A lysine on a beta strand is the landmark of this site, standing beside a helix face set with alanines and polar side chains. The target is a bacterial thioredoxin-like fold domain-containing protein, possibly a single domain of it, and the binder is a nanobody.

Target sequence: MKKIQILGTGCAKCQNLAAVADQAAKTLGVPYELQKVTDLKQIMSFRVMSTPALVVDGVVKLSGRVPTLEEAQKLIG

Starting nanobody: QLQLVESGGGLVQAGGSMRLSCAASRNIDDYVMGWHRQAPGKQRELVAKILAELIDYADSVKGRFTISRDNTKNTVYLQMNSLKVEDTAVYYCAARNIFEGREYWGQGTQVTVSS

The predicted pose of the binder on its target:
Amino acid sequence: MKKIQILGTGCAKCQNLAAVADQAAKTLGVPYELQKVTDLKQIMSFRVMSTPALVVDGVVKLSGRVPTLEEAQKLIG
Amino acid sequence: QLQLVESGGGLVQAGGSMRLSCAASRNIDDYVMGWHRQAPGKQRELVAKILAELIDYADSVKGRFTISRDNTKNTVYLQMNSLKVEDTAVYYCAARNIFEGREYWGQGTQVTVSS
Repeated sequence: MKKIQILGTGCAKCQNLAAVADQAAKTLGVPYELQKVTDLKQIMSFRVMSTPALVVDGVVKLSGRVPTLEEAQKLIG
Repeated sequence: QLQLVESGGGLVQAGGSMRLSCAASRNIDDYVMGWHRQAPGKQRELVAKILAELIDYADSVKGRFTISRDNTKNTVYLQMNSLKVEDTAVYYCAARNIFEGREYWGQGTQVTVSS
């Protein structure tokens, strides 16, 4: 089970990242859980440079932008 | 609990147009919203889906159907142009919360395309 976390406060980029991550994980066919992390204290604990951020199994994979679907598949896979 | 109510179906001549609406009972920002259809004797198939800026269409409807959303009304639309007899089906609105994984379905609306 992949644990995928979207860090951010619900802005347009955050929604786009969540959409891309969901579609990428579905395409990969891996079991996954998608979680939105909006609490500032929790976000800061990941020590990311900016939001939105993509975290996979506790590892920050991307911050500050929305990847392509192909790129997201590589980051999640 | 999300409730979905479809409207706009009916009888239309081949080559005609029709617009389906799906009204959601609450905010749909975190949902993959979609239209599916089931023709008699066939499996239900995805027609179109939308989440944020991501839109996807079945090959059989590309260029003829357009999915859109109005977040202020919590409503998703399916504009169907250049309708064919093969488009005859019950059309279902569906929603999947991308964080909870729960799916919700409307009761469907019949679209009948006559030659």

Residues are numbered sequentially along each chain, not by an antibody scheme. All structures and binding outcomes here are computed, and none has been measured.

## D56N

The binder's D56, in CDR2, has no steady partner on the target. Is D56N likely to harm binding?

No, it is predicted to help greatly, and this mutant becomes the running best. N56 forms a hydrogen bond with target Q23. An amide can both donate and accept hydrogen bonds, which may suit the glutamine better than a carboxylate does.

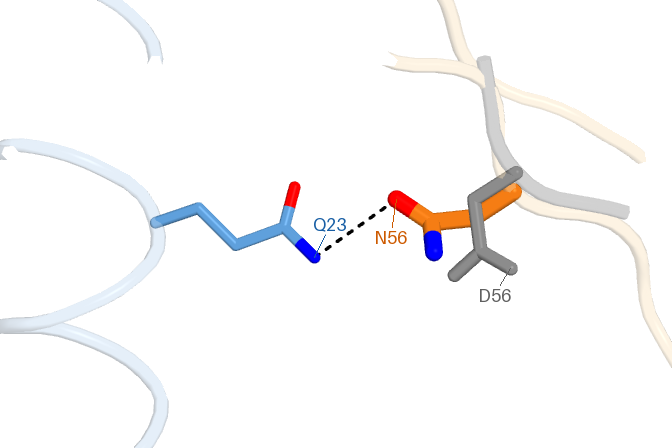
D56N beside target Q23, with the old side chain gray, the new one orange and the target's residues blue. In every panel, a dashed line is a polar contact in that particular model; the text goes by what most predictions agree on, which may be fewer bonds.

## E53G

The binder's E53, in CDR2, rests against target N16. Is E53G affinity-enhancing, affinity-reducing or neutral?

Strongly affinity-reducing, by prediction. G53 only grazes N16. Removing the side chain probably costs contact surface, and glycine may also loosen the loop.

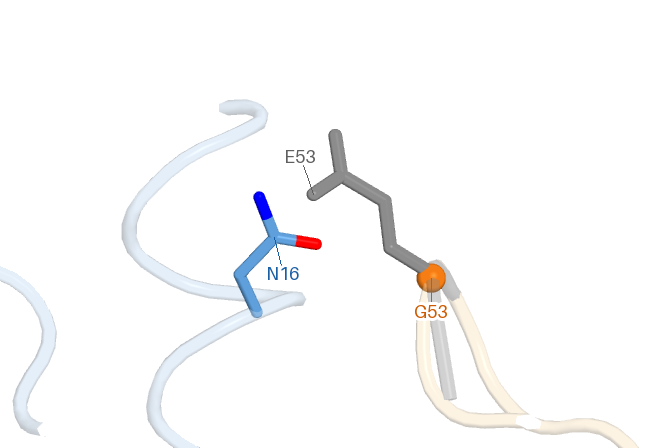
E53G beside target N16.

## D30N

The binder's D30, in CDR1, forms a salt bridge with the strand lysine, target K36. Does D30N make a better or a worse binder?

A worse one, as modelled. N30 hardly reaches K36. Since asparagine is nearly the same size as aspartate, the missing charge is the likely cause.

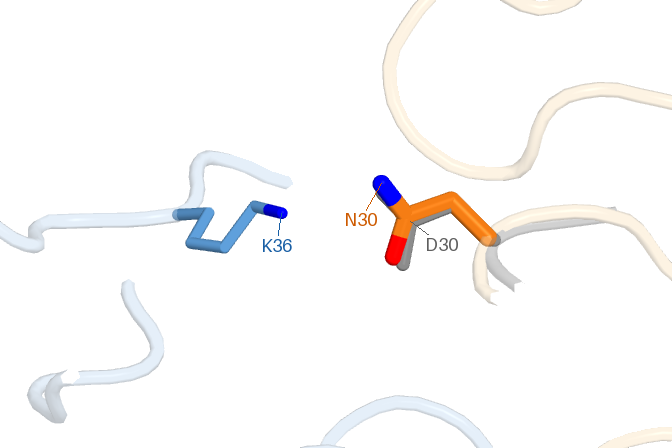
D30N beside target K36.

## N56L and I98Y

The binder's N56 hydrogen-bonds to target Q23, while its I98, in CDR3, nestles against target A18, D22 and L34. Does a mutant with N56L and I98Y gain or lose affinity compared with the running best?

It loses a great deal of predicted affinity and cannot be placed reliably on the target. Leucine lacks the hydrogen-bonding amide and tyrosine adds bulk, but this pair alone cannot show which matters.

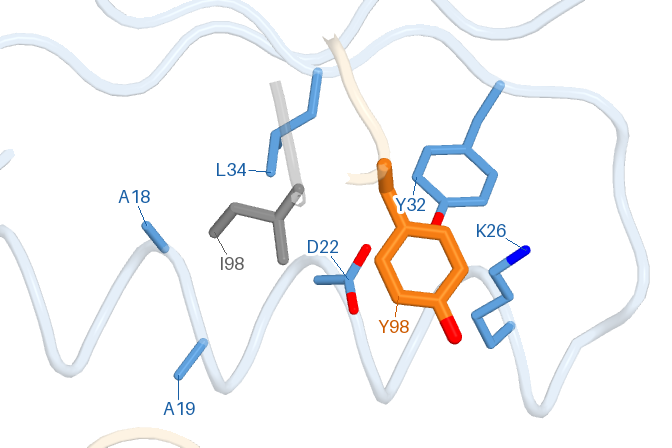
I98Y in the double mutant, overlaid on the earlier pose near target A18, D22, Y32 and L34.

## I98Y

Here the binder keeps N56, and only its I98, against target A18, D22 and L34, changes. Is I98Y alone likely to be harmful?

Yes, it is predicted to be very harmful, again with no dependable binding position. This replacement is thus enough for a large loss, probably because the ring does not fit where the target's helix meets its strand.

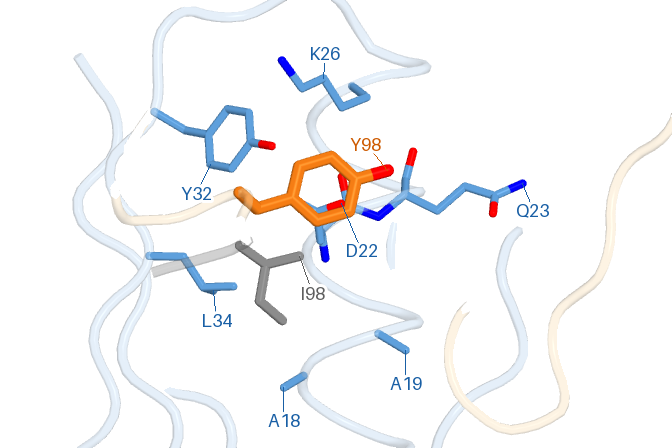
I98Y overlaid on the earlier pose near target A18, D22, Y32 and L34.

## D30T and N56F

The binder's D30 pairs with target K36, and its N56 with target Q23. How should D30T with N56F be classed: enhancing, reducing or neutral?

As sharply reducing the computed affinity. The mutant's placement is uncertain, so no new contacts can be read. Neither new side chain can make the old polar interaction, and either loss could contribute.

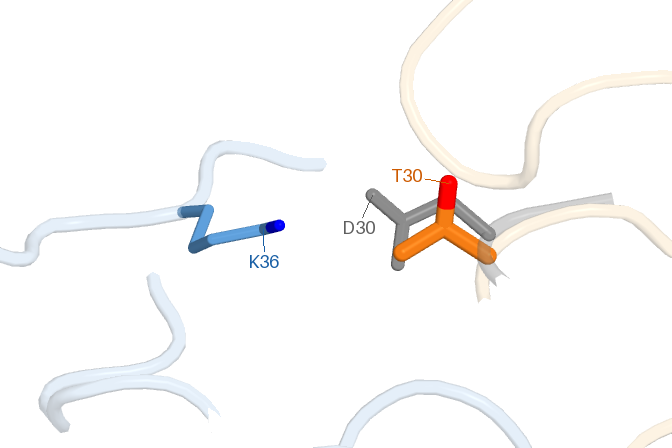
D30T in the double mutant, overlaid on the earlier pose near target K36.

## D29W and E100S

The binder's D29, in CDR1, just brushes target Q15, and its E100, in CDR3, makes no lasting contact. Do D29W and E100S give a better or a worse binder?

A better one, by prediction, and both join D56N in the running best. W29 lies against Q15 and makes a backbone hydrogen bond with it, while S100 still has no steady partner. The broad ring plausibly adds useful surface, but the pair also removes two negative charges, and neither replacement can be credited alone.

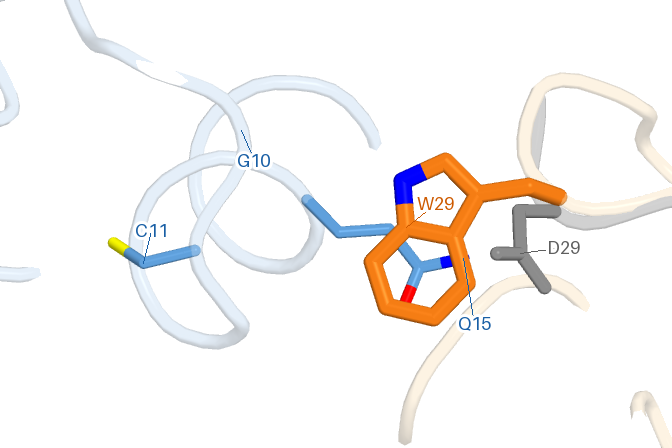
D29W with target G10, C11 and Q15.

## I98V

The binder's I98 spans target A18, D22 and L34. Is affinity gained or lost with I98V?

It is predicted to be lost. V98 keeps D22 and L34 but no longer reaches A18. Valine is one carbon smaller and probably leaves the space underfilled.

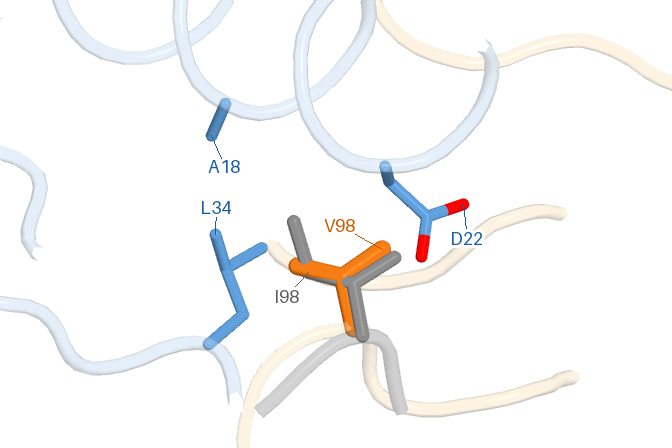
I98V with target A18, D22 and L34.

## A52L

The binder's A52, in CDR2, sits against target Q15 and N16. Would A52L be expected to harm binding?

Yes, the expected harm is large, and no trustworthy bound arrangement emerges. The loop seems to run so close to the helix that a methyl group fits where leucine would clash.

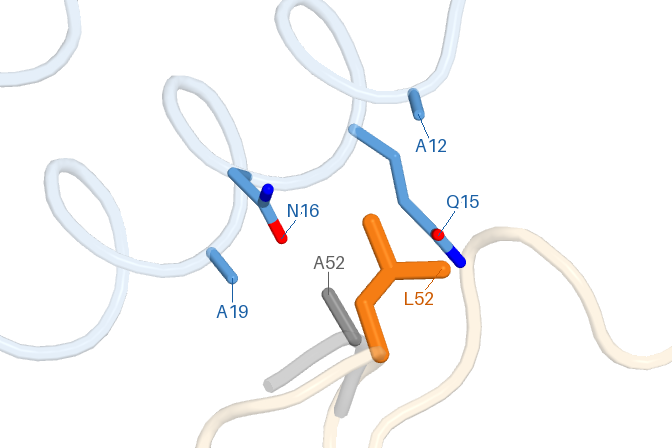
A52L overlaid on the earlier pose near target A12, Q15, N16 and A19.

## L54R

In the running best, the binder's L54, in CDR2, covers target A19, V20, Q23 and L69. Does L54R enhance affinity, reduce it or leave it alone?

It greatly reduces the modelled affinity. R54 still touches A19, V20 and Q23 and adds a hydrogen bond to Q23, but loses L69. That bond apparently cannot repay the cost of putting a charge on a mostly nonpolar patch.

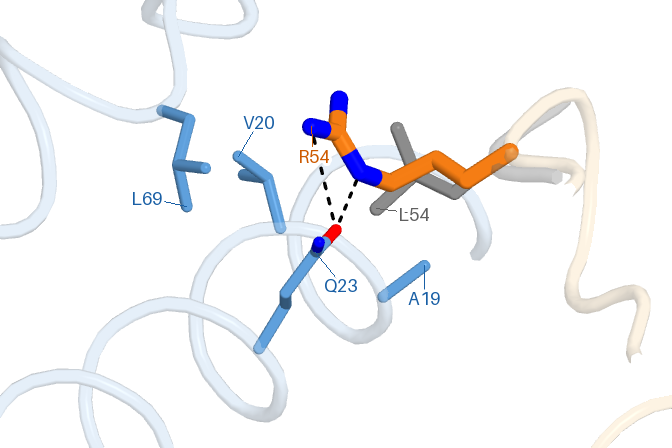
L54R with target A19, V20, Q23 and L69.

## F99V

The binder's F99, in CDR3, lies along the target's strand at L34, Q35 and K36. Is the binder better or worse with F99V?

Far worse, as computed. V99 has no stable contact, the binder shifts on the target, and its I98 loses target A18. The large ring probably helps hold CDR3 in place, across a distance valine cannot span.

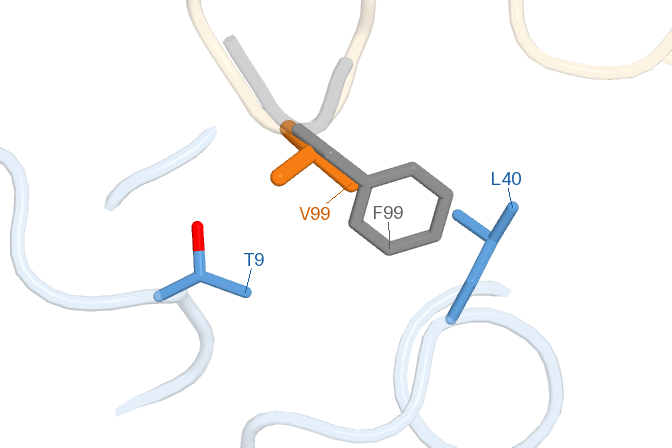
F99V with target T9 and L40, the earlier binder overlaid on the new pose.

## L51V and F99W

The binder's L51, in CDR2, touches target A19, and its F99 touches target L34, Q35 and K36. Does combining L51V and F99W gain or lose affinity?

It loses predicted affinity. V51 retains A19, while W99 keeps the strand contacts and also reaches target I6 and A18. These contacts do not explain the loss, and the two replacements cannot be judged separately.

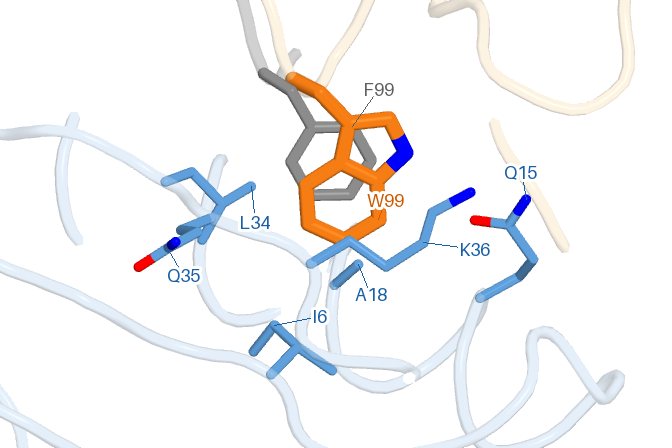
F99W with target I6, Q15, A18, L34, Q35 and K36.

## W29F and L54M

The binder's W29 engages target Q15, and its L54 meets target A19, V20, Q23 and L69. Are W29F and L54M together likely to be harmful?

Yes, they are predicted to weaken binding. F29 preserves both the packing and the backbone hydrogen bond with Q15, whereas M54 gives up L69 and keeps the rest. L54R loses that contact too, suggesting that it matters, though the smaller ring at binder position 29 may also contribute.

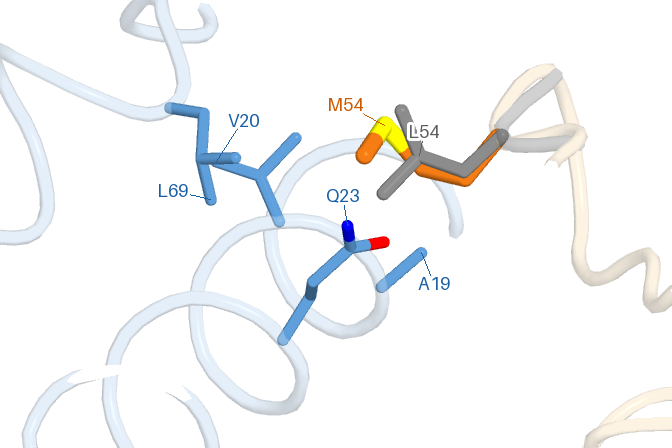
L54M with target A19, V20, Q23 and L69.

## A52S

The binder's A52 is tucked against target Q15 and N16. Does A52S count as enhancing, reducing or neutral?

As affinity-reducing, in the prediction. S52 hydrogen-bonds to N16, but the binder's E53 loses its contact with that residue. Even a hydroxyl seems enough to disturb this close fit.

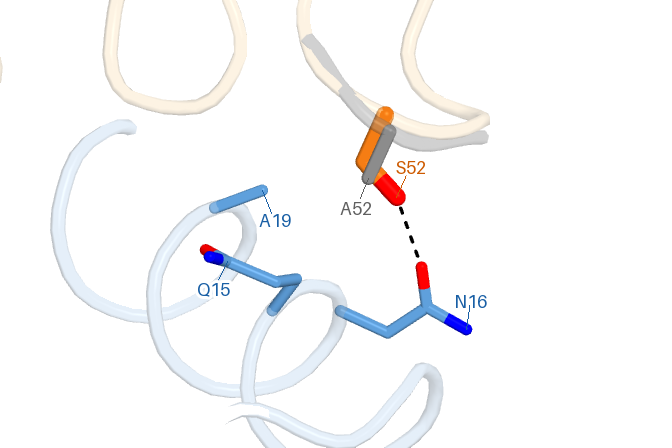
A52S with target Q15, N16 and A19.

## I98L

The binder's I98 sits among target A18, D22 and L34. Does I98L, which swaps it for an isomer, make a better or a worse binder?

A much worse one, as modelled. L98 touches the same residues, yet the binder's L54 loses target Q23. The different branching may nudge the whole binder, although the contacts hardly account for so large a drop. Alongside valine and tyrosine, this suggests that shape matters here as well as size.

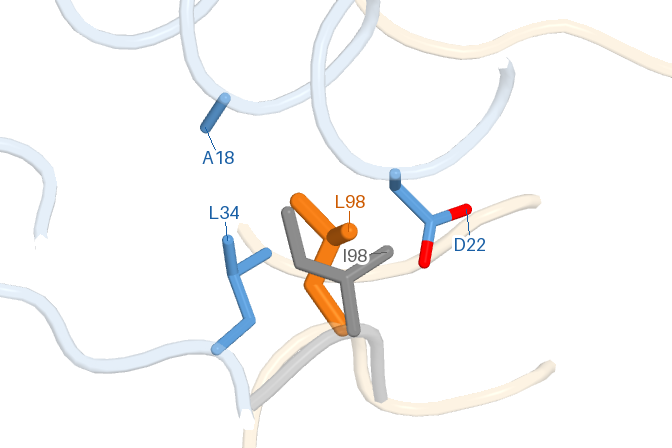
I98L with target A18, D22 and L34.

## L51W and R96K

The binder's L51 meets target A19, and its R96, in CDR3, forms a salt bridge with target D22 near the like-charged target K26. Is affinity gained or lost with L51W and R96K?

Much of the predicted affinity is lost, and the mutant has no reliable placement. Tryptophan may crowd the helix, or lysine may pair less well with D22, but neither effect is isolated.

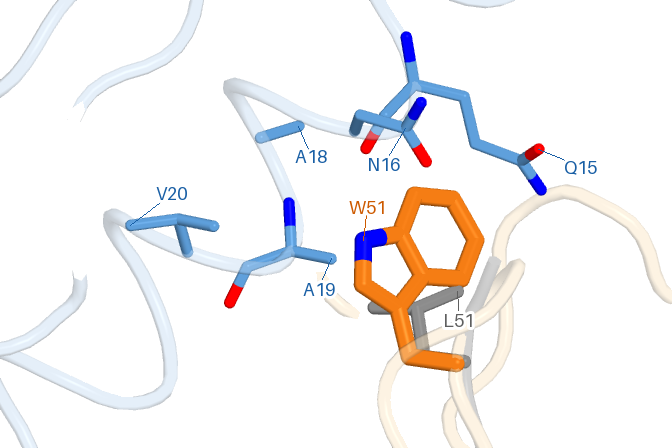
L51W in the double mutant, overlaid on the earlier pose near target Q15, N16, A18, A19 and V20.

## What does this target want from a binder?

The best design in the series carries D29W, D56N and E100S. It is predicted to bind far better than the start, with moderate confidence in its modelled interface.

Its sequence: QLQLVESGGGLVQAGGSMRLSCAASRNIWDYVMGWHRQAPGKQRELVAKILAELINYADSVKGRFTISRDNTKNTVYLQMNSLKVEDTAVYYCAARNIFSGREYWGQGTQVTVSS

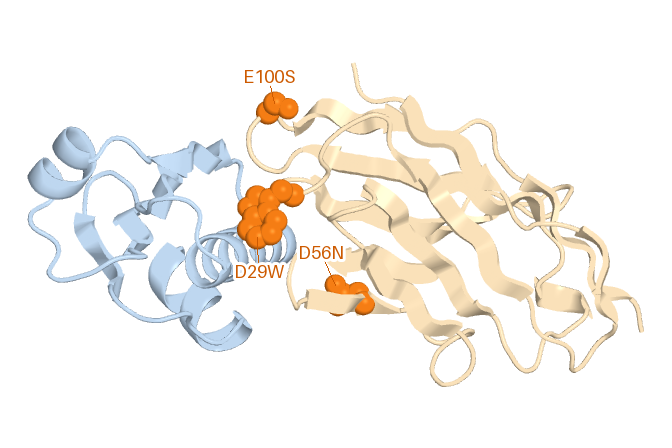
The final complex, with the target pale blue, the binder pale orange and the side chains that differ from the start as orange spheres.

The predictions favor a closely fitted nonpolar core. The binder's I98 sits between helix and strand, its aromatic F99 lies along the strand, and its L54 covers the patch around target V20 and L69. A small A52 and the side chain of E53 fit the binder against target N16.

Around that core, they favor a negative charge at binder position 30, facing target K36. The binder also keeps W29 against target Q15, L51 against target A19 and R96 paired with target D22, though these positions are only varied alongside others. Asparagine is strongly favored over aspartate at binder position 56, but its hydrogen bond to target Q23 is not among the final model's contacts, so that bond may not be the whole reason.

On the binder, the predictions argue against resizing or rebranching I98, shrinking F99, enlarging A52, stripping E53 to glycine, putting a positive charge at position 54 or neutralizing D30. An added hydrogen bond or a wider spread of contacts does not by itself improve predicted binding.